# Editing an antibody against 6-carboxy-5,6,7,8-tetrahydropterin synthase

The target is 6-carboxy-5,6,7,8-tetrahydropterin synthase, a bacterial enzyme. Its site combines helices and loops, with hydrophobic side chains lying among charged ones.

Target sequence: MYTVIKRIEVSASHRLHLSYQSKCENLHGHNWVITVYCRARELNEDGMVVDFTKIKTMVKDRLDHRDLNEVLPFNPTAENIARWVCDNVDCCYKVEVRESEGNVAVYEED

Starting antibody Fv: VH: EVQLVESGGGLVQPGGSLRLSCAASGFTITSYFMSWVRQAPGKGLEWVASIHRGSSKIDYADSVKGRFTISADTSKNTAYLQMNSLRAEDTAVYYCARLDEEIYWDSLWGQGTLVTVSS VL: DIQMTQSPSSLSASVGDRVTITCRASQDIYKILAWYQQKPGKAPKLLIYSGSRLVSGVPSRFSGSGSGTDFTLTISSLQPEDFATYYCQQGWDNAYTFGQGTKVEIK

Computed backbone of the complex, before any changes:
Amino acid sequence: MYTVIKRIEVSASHRLHLSYQSKCENLHGHNWVITVYCRARELNEDGMVVDFTKIKTMVKDRLDHRDLNEVLPFNPTAENIARWVCDNVDCCYKVEVRESEGNVAVYEED
Amino acid sequence: EVQLVESGGGLVQPGGSLRLSCAASGFTITSYFMSWVRQAPGKGLEWVASIHRGSSKIDYADSVKGRFTISADTSKNTAYLQMNSLRAEDTAVYYCARLDEEIYWDSLWGQGTLVTVSS
Amino acid sequence: DIQMTQSPSSLSASVGDRVTITCRASQDIYKILAWYQQKPGKAPKLLIYSGSRLVSGVPSRFSGSGSGTDFTLTISSLQPEDFATYYCQQGWDNAYTFGQGTKVEIK
């Protein structure tokens, strides 16, 4: 089993729609750290699990320097971002999203 | 049971207006992205518009921008598509759909309502 | 707008056949692609999301593969209820473009 890990830094803004009143309902920015975990039993024809550059460009092209509420089809919590990235990257089984120091969400496939 | 029911289709002349309704049951529409997707007779599917009332995000296809308005009424749990300046090419079955909250694609659909734009 | 081109536009097959339908995007859409099934007079039904992930309740004979620009829907052993039109849809840009459809007919 081969495992590859790619850590990506993204600067993006978001606001959250919550069932209660909160300052998170106002637009605000973070320096996000997204760590993507991929694995495969067999390497592809180029000897890789997945191309690190493709993971980086997919995540950055969608999220970096963007308003996440404009580019994502969901309430952009760290949990939802983690799931969305994991579902849309080849061979991905786990994603960690740090929205700020000390605040990390993890999505892992069962 | 969770379902969507479209209504308001019919025959209308070019340049006319029509309002479609999408009544939801079994869930609260303001918590979801709601979409209209149309299909001209014998043709493929075309996305038209989407709304998420809770985040106030609204998007339109270029082909309808400026002519159609999507909205939602939380008290009636209903989404609407106001169609103005209708053209023959707007003739289609109009489906209402809800985006799944976990997979983020349209997984719940109504039965469709036919709009015919003809003189 | 990202254009989505399906091949073939129609095919004829027998029950038990392996059926393959392709979808090509005009630019890289990574894995942001879904497949739908539509029967005459009915709304579309979501089968596959994120290129290859099977929707809960969809039979395992359906599978999706590909990333980037080239995607494939496979039905490993065609059943009578699978005669329908199949559509791909990209979700990478705000146009949410569908392919033109592939009609699968009984031979």

Numbering is sequential along each chain, and residues without a chain label belong to the target. Every structure and binding effect here is computed, not measured. Each step edits the running best, initially the starting antibody, and is compared with it.

## Step 1: heavy-chain Y to L at position 104, light-chain W to I at position 92

Heavy-chain Y104, in CDR-H3, lies against F74 and W84 and hydrogen-bonds to N80. Light-chain W92, in CDR-L3, touches D61 and R62, bonding to R62 through its backbone.

The pair is predicted to be harmful and is dropped. Leucine keeps the packing but loses the N80 bond, while isoleucine keeps only the backbone bond. Light-chain hydrogen bonds to D61 and D87 also disappear. The smaller side chains probably cover this surface less well.

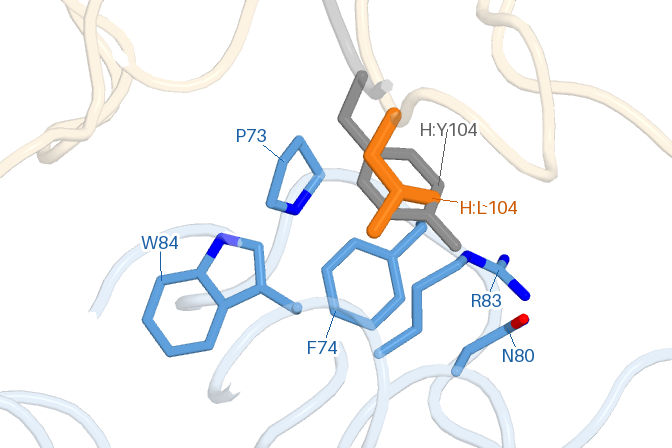
Heavy-chain Y to L at position 104 near F74, N80 and W84, with the old side chain gray, the new one orange and target residues blue. Dashes in these pictures mark polar contacts in a single prediction; the discussion ignores those that don't recur across predictions.

## Step 2: light-chain Y to E at position 30 and I to Y at position 32

In CDR-L1, light-chain Y30 rests on M58 and hydrogen-bonds to D61, while I32 of the same chain meets W84 and N88.

Predicted binding is sharply reduced, and the antibody cannot be placed reliably. Glutamate may suit the nonpolar M58 poorly, or tyrosine may crowd W84.

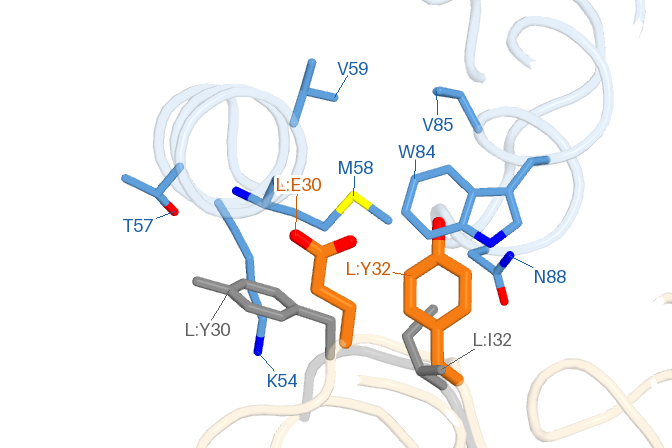
Light-chain E30 and Y32, overlaid on the earlier pose near M58, W84 and N88.

## Step 3: heavy-chain F to I at position 33 and Y to D at position 104

Heavy-chain F33 contacts P73, and heavy-chain Y104 spans F74, W84 and N80.

The result is a large predicted loss, with no dependable binding geometry. Both edits remove rings from a hydrophobic patch, where burying aspartate's charge would probably be costly.

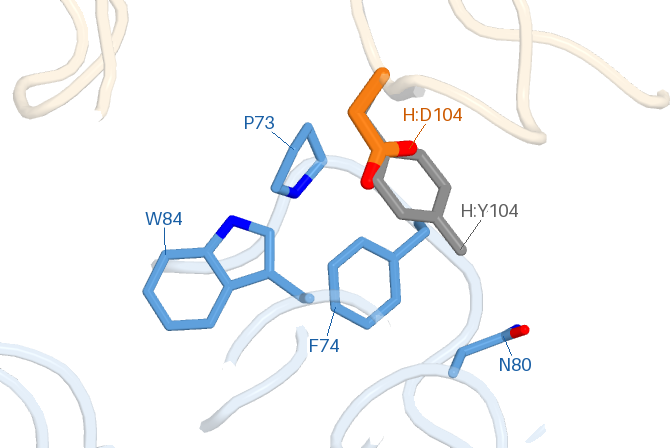
Heavy-chain Y to D at position 104, overlaid on the earlier pose near F74, N80 and W84.

## Step 4: heavy-chain E to K at position 102, light-chain N to D at position 94

Heavy-chain E102 holds R83 through a salt bridge and a backbone hydrogen bond. Light-chain N94 makes no lasting contact.

This variant outperforms in silico and becomes the running best. Lysine keeps only the backbone bond, the new aspartate stays unengaged, and light-chain Y30 loses its bond to D61. These contacts do not explain the gain, but they suggest the salt bridge is dispensable.

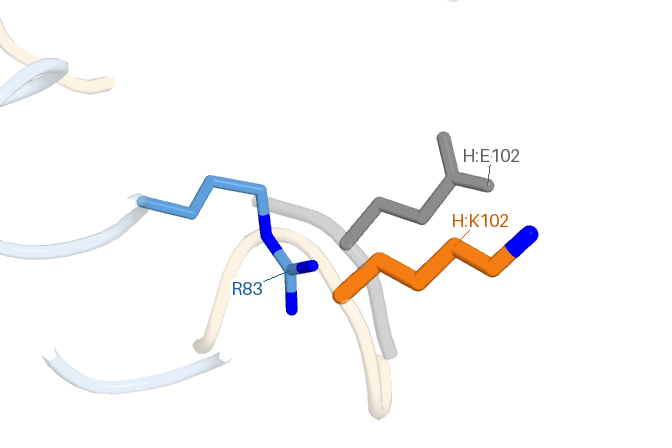
Heavy-chain E to K at position 102 beside R83.

## Step 5: light-chain I to K at position 32 and W to Y at position 92

Light-chain I32 sits against W84 and N88. Light-chain W92 now touches M58 and R62, retaining its backbone bond.

The combination is computed to be highly unfavorable, and its placement is uncertain. A charge replacing a snug hydrocarbon could be responsible, as could the smaller ring.

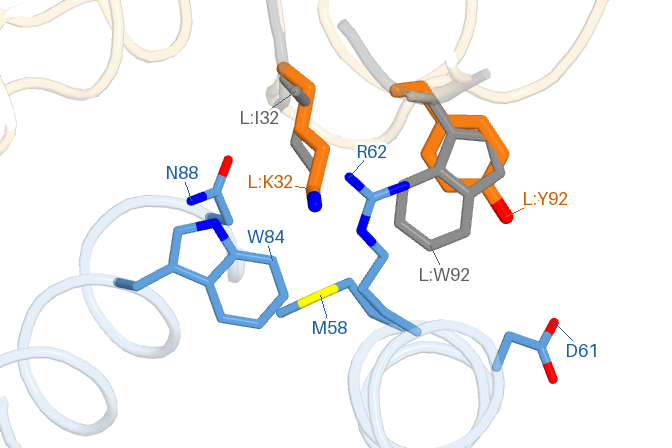
Light-chain K32 and Y92 with M58, R62, W84 and N88.

## Step 6: light-chain I to Y at position 32 and S to G at position 50

Light-chain I32 contacts W84 and N88. Nearby, light-chain S50 in CDR-L2 touches D87 and hydrogen-bonds to N88.

The variant underperforms badly in silico, and no trustworthy complex emerges. Glycine removes a hydrogen-bonding hydroxyl, and tyrosine may again be too bulky.

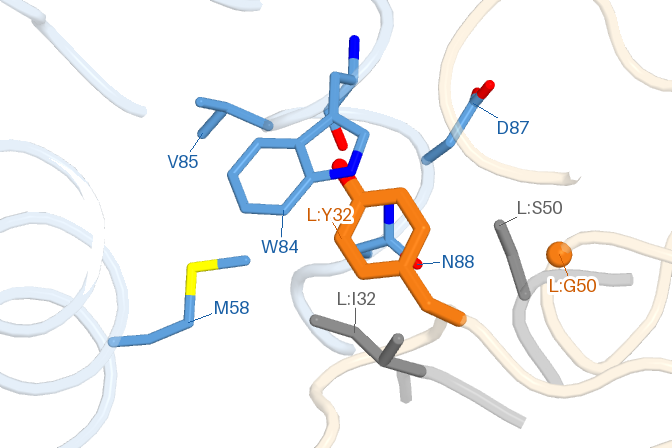
Light-chain Y32 and G50, overlaid on the earlier pose near W84, D87 and N88.

## Step 7: heavy-chain K to T at position 102, light-chain Y to R at position 30

Heavy-chain K102 bonds to R83 through its backbone, and light-chain Y30 lies across K54 and M58.

These edits are predicted to be very harmful, leaving the pose unresolved. Arginine might be repelled by K54, while threonine's branching could alter the shape of CDR-H3.

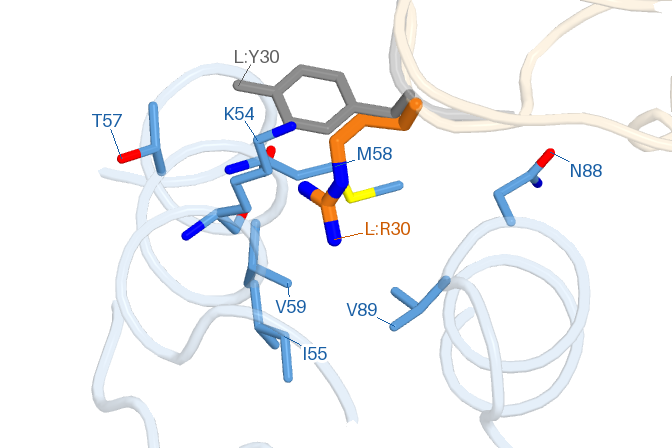
Light-chain Y to R at position 30, overlaid on the earlier pose near K54, T57 and M58.

## Step 8: light-chain Y to I at position 30 and I to R at position 32

Light-chain Y30 covers K54 and M58, and light-chain I32 covers W84 and N88.

Predicted binding is greatly reduced, without a credible arrangement of the partners. Isoleucine lacks a ring's reach, and arginine brings length and charge to a spot that may accept neither.

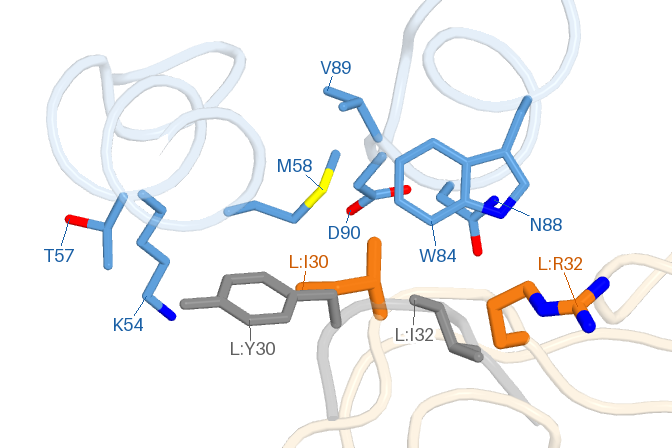
Light-chain I30 and R32 near K54, M58, W84 and N88.

## Step 9: heavy-chain K to D at position 102, light-chain S to Y at position 50

Heavy-chain K102 makes its backbone bond to R83, while light-chain S50 engages D87 and N88.

A large predicted loss follows, and the contacts cannot be read with confidence. The starting antibody accommodates an acid at heavy-chain 102, so crowding by tyrosine is a plausible cause, though aspartate could contribute.

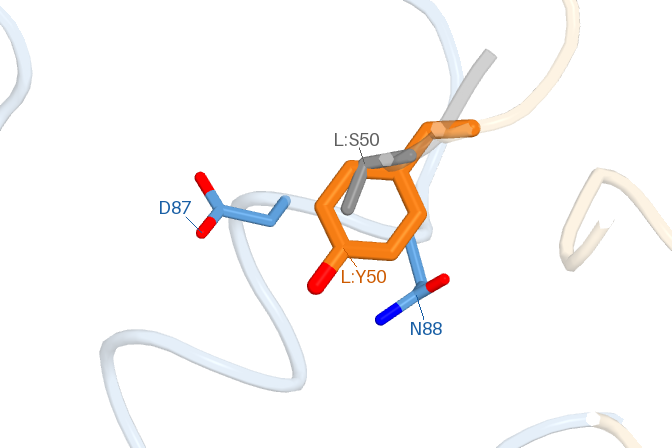
Light-chain S to Y at position 50 beside D87 and N88.

## Step 10: light-chain R to K at position 53

Light-chain R53, in CDR-L2, leans on D87 and forms salt bridges with D87 and E109.

Predicted binding is greatly improved, making this the running best. Lysine preserves the packing and both bridges, so the contacts alone do not account for the gain. Its compact charged tip may fit the two acids better.

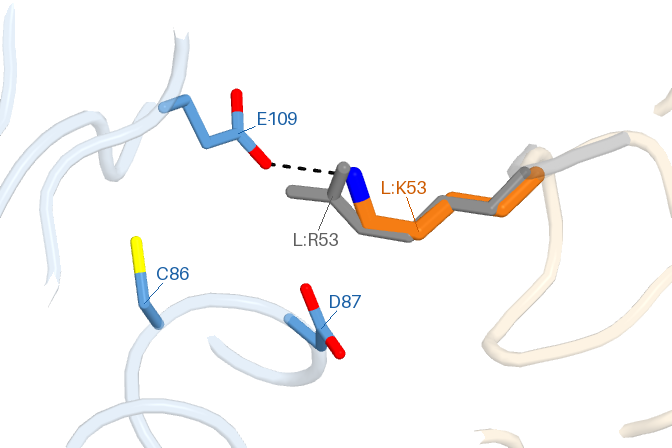
Light-chain R to K at position 53 with D87 and E109.

## Step 11: light-chain K to N at position 31 and I to R at position 32

Light-chain K31 lies along N88 and D90, next to light-chain I32 on W84 and N88.

The pair is computed to be strongly unfavorable, with no reliable pose. Asparagine removes a positive charge near D90, and arginine may again disrupt the fit against W84.

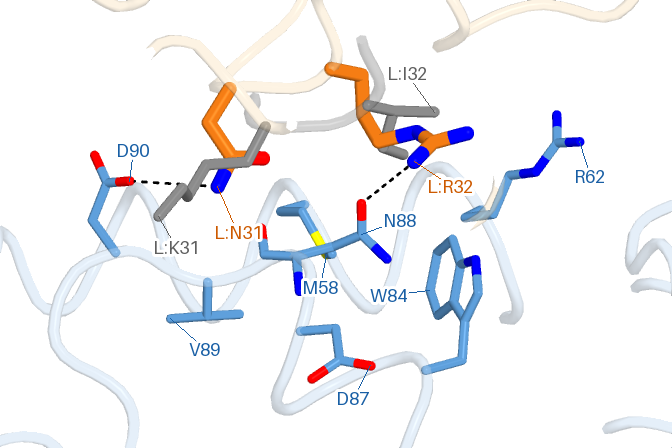
Light-chain N31 and R32 near W84, N88 and D90.

## Step 12: light-chain Y to Q at position 49

Light-chain Y49, a framework residue, only grazes D87.

The edit is predicted to be harmless but brings no clear gain, so it is not kept. Glutamine is equally peripheral, which probably explains the tolerance. Heavy-chain H52 picks up contacts with N69 and E70, to no evident benefit.

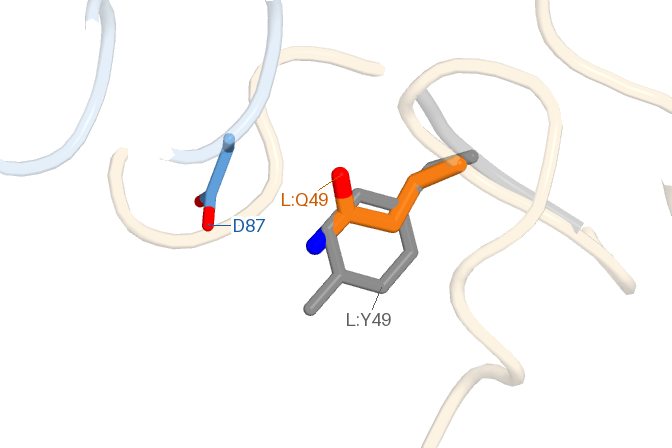
Light-chain Y to Q at position 49 near D87.

## Step 13: light-chain K to N at position 31 and K to V at position 53

Light-chain K31 touches N88 and D90, and light-chain K53 bridges D87 and E109.

The variant underperforms by a wide margin in silico. Asparagine hydrogen-bonds to D90, but valine disengages from the target. Light-chain Y30 gains contacts with T57 and D61, while heavy-chain contacts with H17, F74 and D87 vanish. Removing two positive charges from an acidic patch is a likely cause.

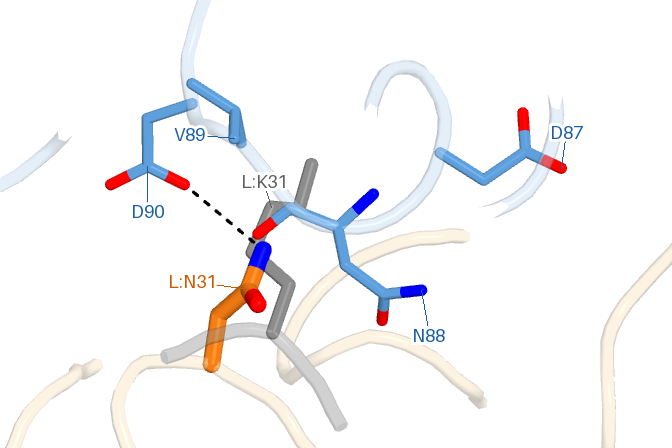
Light-chain K to N at position 31 near N88 and D90.

## Step 14: heavy-chain K to Y at position 57

Heavy-chain K57, in CDR-H2, rests against E70.

This edit alone brings a large predicted loss. Tyrosine still touches E70, but heavy-chain R53 loses H17. The acidic neighbor probably favors a flexible, positive side chain over a neutral ring.

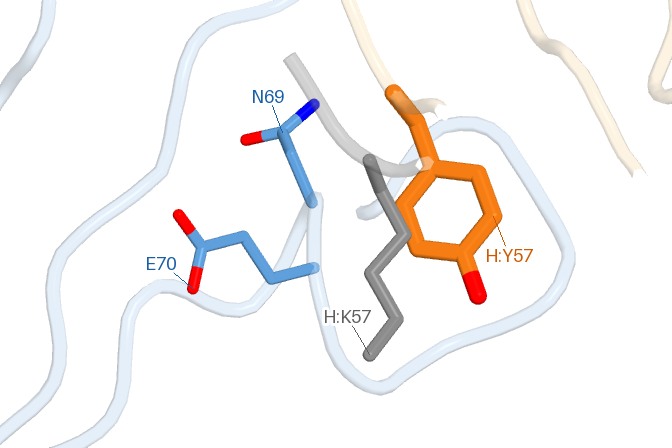
Heavy-chain K to Y at position 57 beside N69 and E70.

## Step 15: heavy-chain G to Y at position 54, light-chain K to T at position 31

Heavy-chain G54, in CDR-H2, has no consistent partner. Light-chain K31 contacts N88 and D90.

Together the edits are predicted to be very harmful. Tyrosine reaches H17 and threonine bonds to the N88 backbone, but the same heavy-chain contacts disappear as in step 13. Both variants remove light-chain K31, suggesting that it helps seat the antibody, although neither isolates its effect.

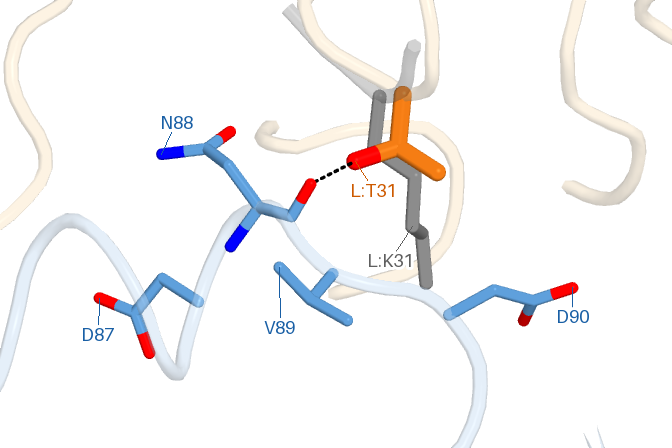
Light-chain K to T at position 31 near N88 and D90.

## Step 16: heavy-chain G to D at position 54, light-chain Y to F at position 30

Heavy-chain G54 remains unengaged, and light-chain Y30 now touches only M58.

The pair is predicted to be helpful and becomes the running best. Aspartate brushes H17, while phenylalanine covers both T57 and M58. Heavy-chain H52 gains contacts with N69 and E70, and light-chain K31 forms a backbone-to-backbone bond with N88. A more nonpolar ring may suit M58, but either edit could supply the gain.

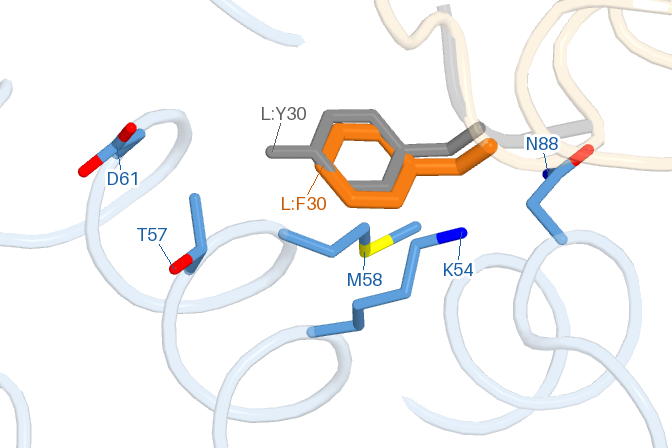
Light-chain Y to F at position 30 with T57 and M58.

## The resulting antibody

The overall best comes from step 16. Relative to the start, it carries heavy-chain D54 and K102 and light-chain F30, K53 and D94. Its predicted binding is greatly improved, and its interface is modelled with confidence.

Final sequence: VH: EVQLVESGGGLVQPGGSLRLSCAASGFTITSYFMSWVRQAPGKGLEWVASIHRDSSKIDYADSVKGRFTISADTSKNTAYLQMNSLRAEDTAVYYCARLDEKIYWDSLWGQGTLVTVSS VL: DIQMTQSPSSLSASVGDRVTITCRASQDIFKILAWYQQKPGKAPKLLIYSGSKLVSGVPSRFSGSGSGTDFTLTISSLQPEDFATYYCQQGWDDAYTFGQGTKVEIK

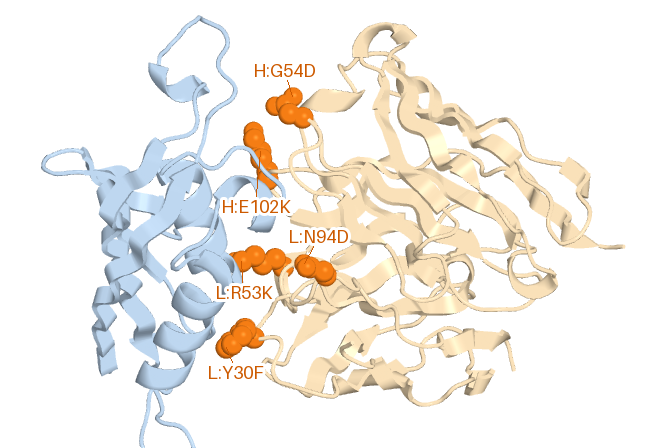
The final complex, with the target pale blue, the antibody pale orange and side chains that differ from the start as orange spheres.

## What this target wants

The predictions favor hydrophobic cover over P73, F74 and W84, supplied by heavy-chain F33, L99 and Y104, the last also hydrogen-bonding to R83 and D87. Around M58, they favor aromatic rings: light-chain F30 and W92. Light-chain I32 and S50 appear to suit the space near N88, as a compact hydrophobe and a small hydrogen-bonding residue.

At the acidic patches, the predictions favor lysine: light-chain K53 between D87 and E109, heavy-chain K57 beside E70, and light-chain K31 near D90. Single edits support the first two. Light-chain 49 looks more tolerant, and a salt bridge from heavy-chain 102 to R83 appears unnecessary.

The changes to avoid are removing those lysines, replacing the interface rings with aliphatic or charged side chains, and adding bulk or charge at light-chain 32. Most of these warnings rest on paired edits, so the role of each individual position remains an inference.